Scientist: A lone histidine sits on a strand in this site, which also offers leucines and charged side chains. The target is tagatose-6-phosphate kinase from Halobacteroidaceae: MIITVTLNPAVDKTIYVEDFKLGNLNRIKEVRKDPGGKGINVSKVVAKLGSKTVALGFLGGSSGEFVANSLNDSPIRDQFIRLEGETRTNLKMIDTITGQETEINEPGAKVKQKDLRRLENRLLDTVGTDDFVVLTGSLPPGVPQDIYAKLINQVQASGSKVILDTSGQPLVEGLKSKPYLIKPNLEELEVLVGKKLNSLEEVIKAGQKLQQEGVTVVVISLGASGSLVISKQSILHAQPPKVEVASTVGAGDTLVGALAVKLTAGSLKEAIRYATAASANSVAQSGTQVCNKEGVKELLKQVNIIDKSIKIVS

The starting design is a helical minibinder of 64 residues: MTIQEREDKGIEEKDEHLIEIFNQAINEAREQGDEELARELLDKLFDQLGSDPEFRAKFYALTR

Colleague: Every structure and every effect on binding here comes from a computational prediction, with nothing measured. Positions up to 64 are the binder's, and all the higher numbers are the target's. Each candidate is compared with the template, the best design so far.

Scientist: F59, on helix 4, rests against the target's L186 and L222. Say whether F59Y raises binding.

Colleague: It doesn't; it lowers predicted binding, and no reliable pose emerges. The added hydroxyl probably sits poorly against two leucines.

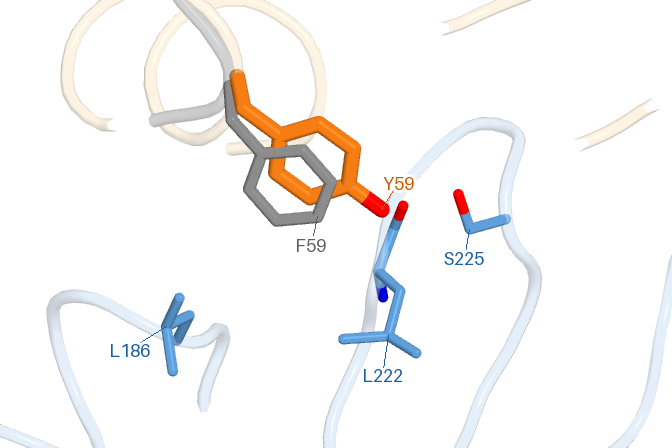
F59Y overlaid on the template's pose near L186, L222 and S225, with the old side chain gray, the new one orange and target residues blue. These views use one predicted model apiece and draw its polar contacts as dashes; the text follows the consensus of the predictions, so the two can differ.

Scientist: On helix 3, L42 lies against L200 and that histidine, H237, while L49 grazes L186. What's the verdict on L42I/L49I?

Colleague: Unfavourable, with weaker modelled binding and an uncertain pose. Isoleucine branches close to the backbone and may fit less well, but neither mutation can be singled out.

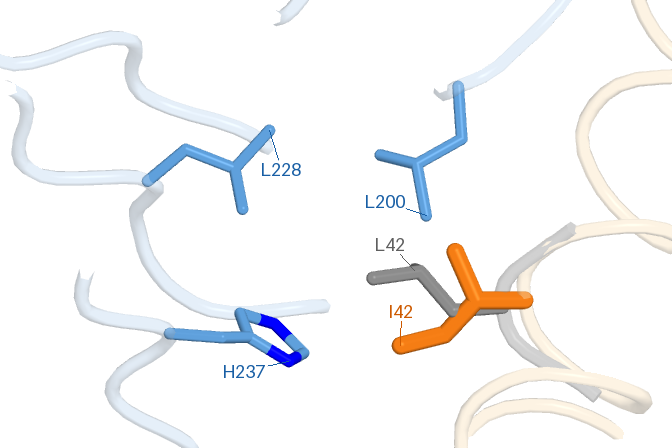
L42I overlaid on the template's pose near L200, L228 and H237.

Scientist: R30, on helix 2, hydrogen-bonds to H237 and Q239 and contacts N304 and I306. R39, on helix 3, lies against K308. Tell me if R30F/R39L compromises binding.

Colleague: It doesn't; it greatly strengthens predicted binding and becomes the template. F30 covers N304 and I306, L39 meets K308, and I26 reaches Q239, though N27 loses its hydrogen bond to N304. Nonpolar packing and relief of the repulsion between R39 and K308 may both contribute.

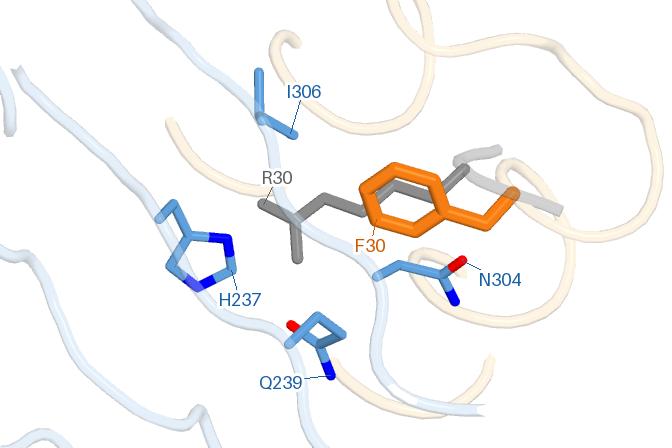
R30F beside H237, Q239, N304 and I306.

Scientist: D43, on helix 3, only brushes L200. Say whether D43V raises binding.

Colleague: No, computed binding drops. Valine makes no more of L200, and F46 loses its contact with L186. Valine is a poor helix former, which might unsettle this stretch.

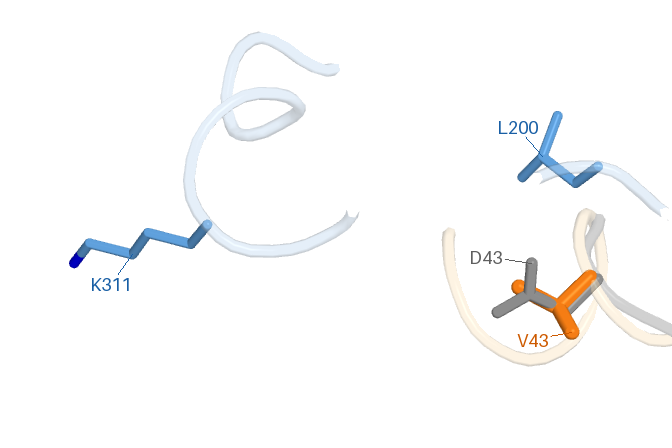
D43V beside L200 and K311.

Scientist: F46, on helix 3, nestles among L186, S199, L200, V203, L222 and L228. Y60, on helix 4, contacts L186 and E187 and hydrogen-bonds to E190. What's the verdict on F46S/Y60F?

Colleague: Very unfavourable, with far weaker predicted binding and no dependable pose. Serine presumably leaves a hydrophobic patch uncovered, and phenylalanine lacks the hydroxyl that bonds to E190. Either loss could matter.

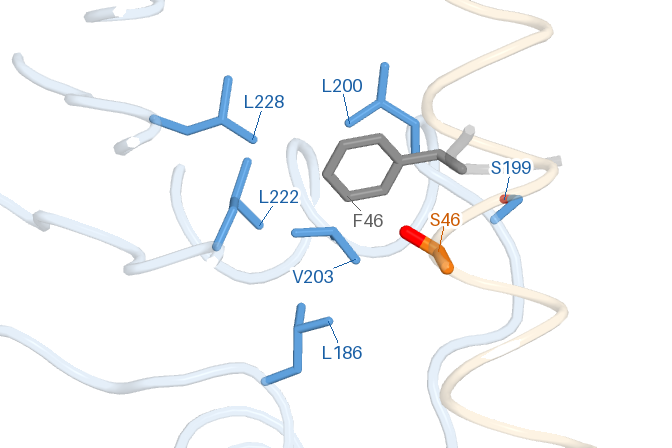
F46S among L186, S199, L200, V203, L222 and L228.

Scientist: R56, on helix 4, skims K196 and N198, and the terminal R64 forms a salt bridge with E187. Tell me if R56E/R64S compromises binding.

Colleague: Yes, predicted binding is badly compromised, and the binder can't be placed with confidence. Serine can't keep that salt bridge, and a new glutamate may be unwelcome near the acidic E187 and E190.

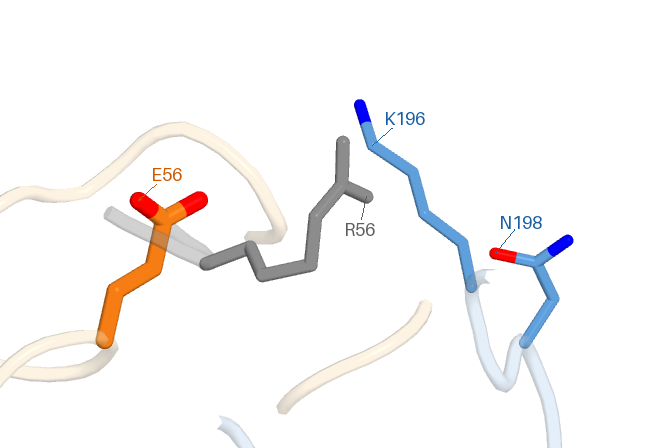
R56E overlaid on the template's pose near K196 and N198.

Scientist: N23, on helix 2, hydrogen-bonds to S225 and the backbone of A224. L45, on helix 3, just reaches S225. Does N23E/L45F raise binding?

Colleague: It doesn't; modelled binding falls. E23 leans on A224 without either hydrogen bond, F45 finds no lasting partner, and the contacts of I26 with Q239 and T63 with L222 disappear. Losing asparagine's amide donor is a plausible cause, though F45 may share the blame.

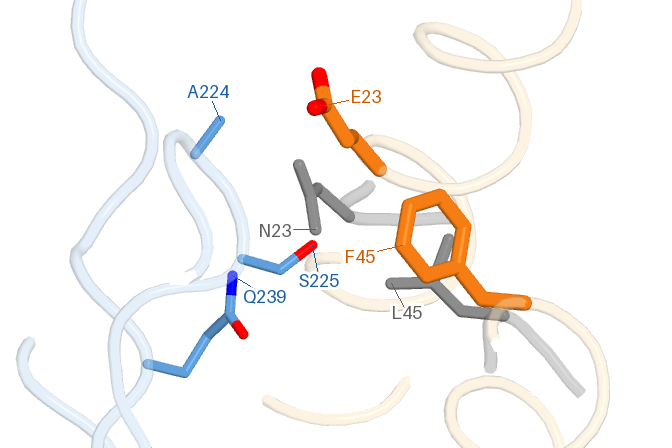
N23E/L45F with A224, S225 and Q239.

Scientist: N27, on helix 2, lightly touches N304 and the stretch from Q239 to K242. What's the verdict on N27W?

Colleague: Unfavourable: binding is expected to weaken. Tryptophan settles against Q239 alone, so this largely polar spot may have little use for a big ring.

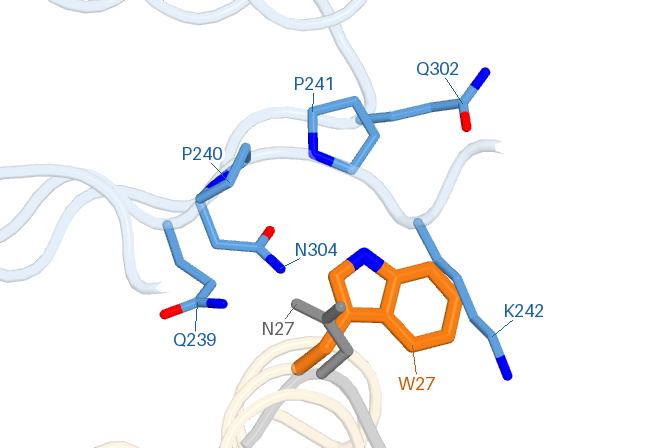
N27W beside Q239, P240, P241, K242 and N304.

Scientist: Q24, also on helix 2, grazes K242. Tell me if Q24D compromises binding.

Colleague: No, predicted binding is intact and about level, so the template stays. D24 lies against K242 and forms a salt bridge. Perhaps that pairing only repays the cost of drawing both charges away from water.

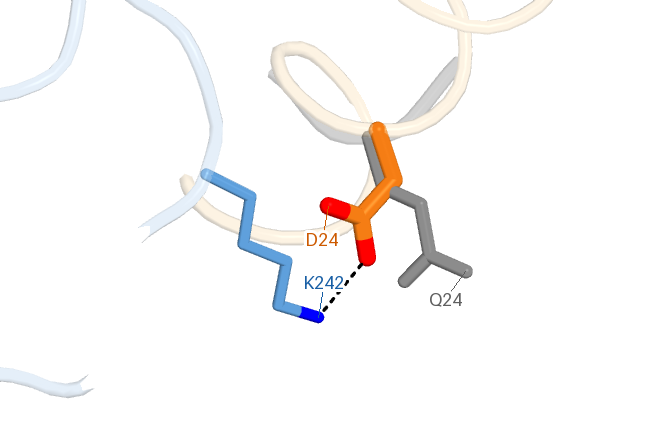
Q24D beside K242.

Scientist: The template then still has Q24 just reaching K242, and L49 just reaching L186. Say whether Q24D/L49I raises binding.

Colleague: It does in the prediction, and both mutations enter the template. D24 again pairs with K242, while I49 only brushes L186. Since Q24D alone is neutral, L49I seems to help in its company, but the contacts don't show how.

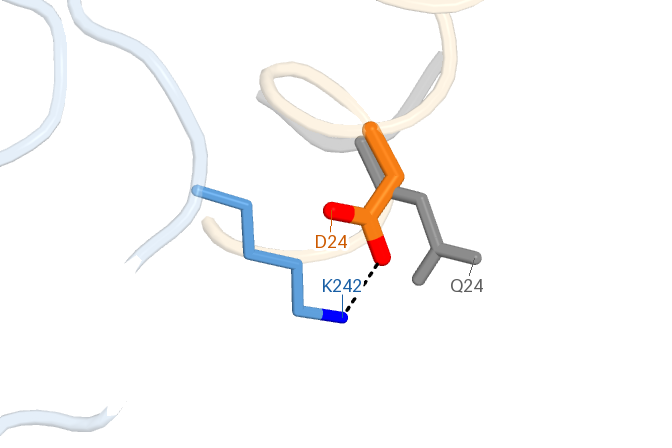
Q24D in this candidate, beside K242.

Scientist: F30 now spans N304, I305 and I306, and F46 meets L186, S199, L200, V203 and L222. What's the verdict on F30K/F46L?

Colleague: Strongly unfavourable, with much weaker computed binding. K30 hydrogen-bonds to H237 and the N304 backbone, but L46 falls short of L186 and L222. N23 and N27 also lose bonds to the target's backbone. The new polar contacts apparently can't make up for removing both rings.

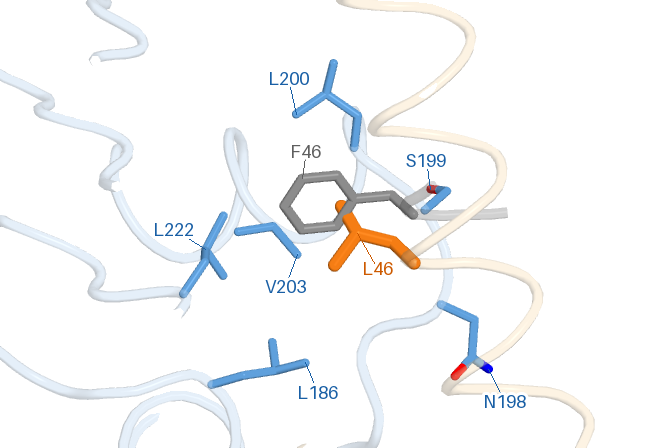
F46L among L186, S199, L200, V203 and L222.

Scientist: G50, on helix 3, makes glancing contact with N198. Tell me if G50K compromises binding.

Colleague: Yes, modelled binding suffers. K50 rests on N198 and some contacts form elsewhere, but N23 and N27 lose their bonds to the backbone of A224 and P240, and F30 leaves I305. Making room for lysine may disturb how helix 2 sits.

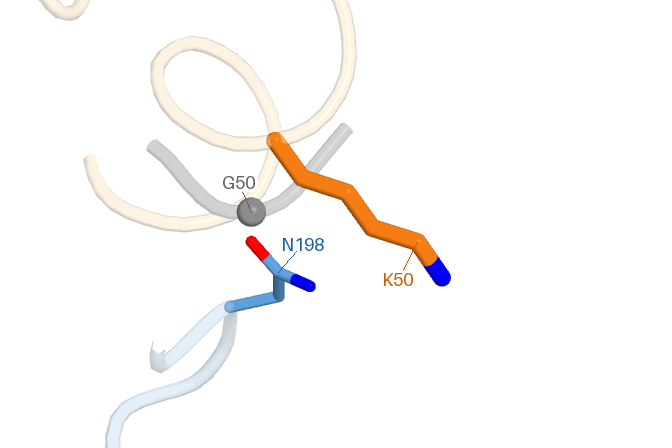
G50K beside N198.

Scientist: L45 skims S225, and I49 skims L186. Say whether L45F/I49L raises binding.

Colleague: It doesn't; predicted binding is flat, and the template is kept. F45 presses on S225, L49 stays marginal, and F46 loses L186. Small gains and losses may cancel.

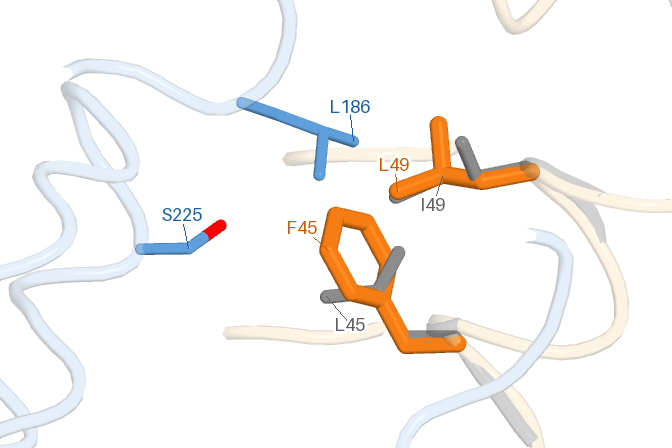
L45F/I49L with L186 and S225.

Scientist: E7, on helix 1, has no persistent contact with the target. What's the verdict on E7V?

Colleague: Favourable: computed binding improves, and this becomes the template. V7 has no persistent contact either, though N27 regains its hydrogen bond to N304. The effect is presumably indirect, and the contacts leave its cause open.

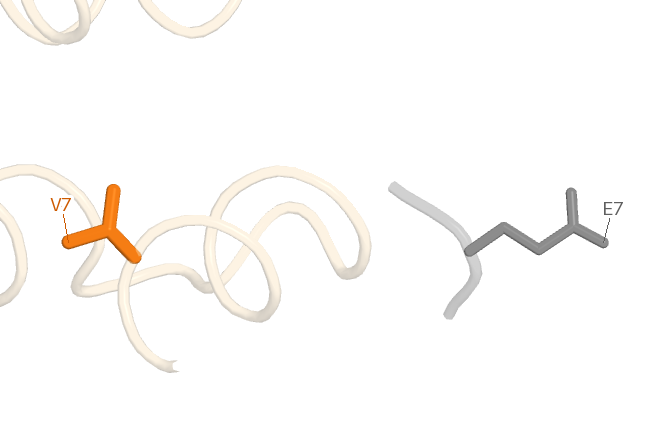
E7V, with the earlier binder overlaid on the new pose and no target residue near enough to draw.

Scientist: F46 still sits among L186, S199, L200, V203 and L222, and G50 grazes N198. Tell me if F46V/G50Y compromises binding.

Colleague: Yes, severely, by prediction. V46 keeps only S199 and L200. Y50 hydrogen-bonds to the L186 backbone and contacts E190, L197, N198 and V203, but the binder shifts and N23 loses its hold on A224 and S225. A shrunken anchor, a bulky neighbour, or both may displace it.

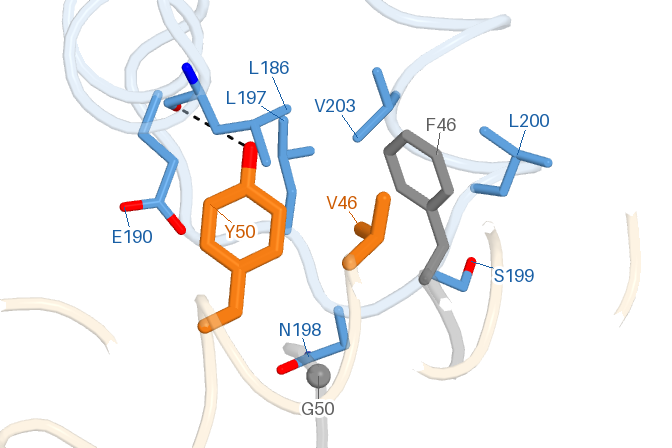
F46V/G50Y among L186, E190, L197, N198, S199, L200 and V203.

Scientist: Which design comes out best overall?

Colleague: The one carrying E7V/Q24D/R30F/R39L/L49I, which has a confidently modelled interface and is predicted to bind far better than the start: MTIQERVDKGIEEKDEHLIEIFNDAINEAFEQGDEELALELLDKLFDQIGSDPEFRAKFYALTR

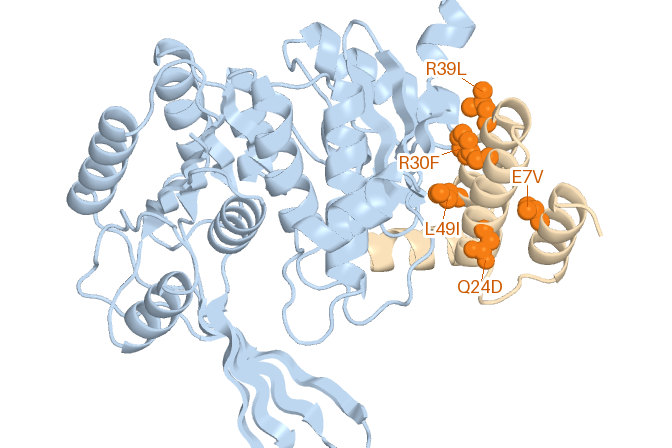
The whole final complex, with the target pale blue, the binder pale orange and side chains that differ from the start as orange spheres.

Scientist: So what does this target want from a binder?

Colleague: The predictions favour a hydrophobic centre, with F46 on the patch of L186, L200, V203 and L222, flanked by L42 and F59. Toward I306 and K308, they prefer F30 and L39, taken together, to two arginines.

Around that centre they favour matched polar groups: N23 for A224 and S225, N27 for P240 and N304, R56 and Y60 for E190, and R64 for E187. D24 complements K242 but brings a gain only alongside I49, and V7 helps from outside the interface.

Avoid shrinking F46, since every candidate that does so fares far worse, although each carries a second mutation. The predictions also discourage a hydroxyl at 59, valine at 43, bulk at 27 or 50, and stripping both arginines from the end that faces the target's glutamates.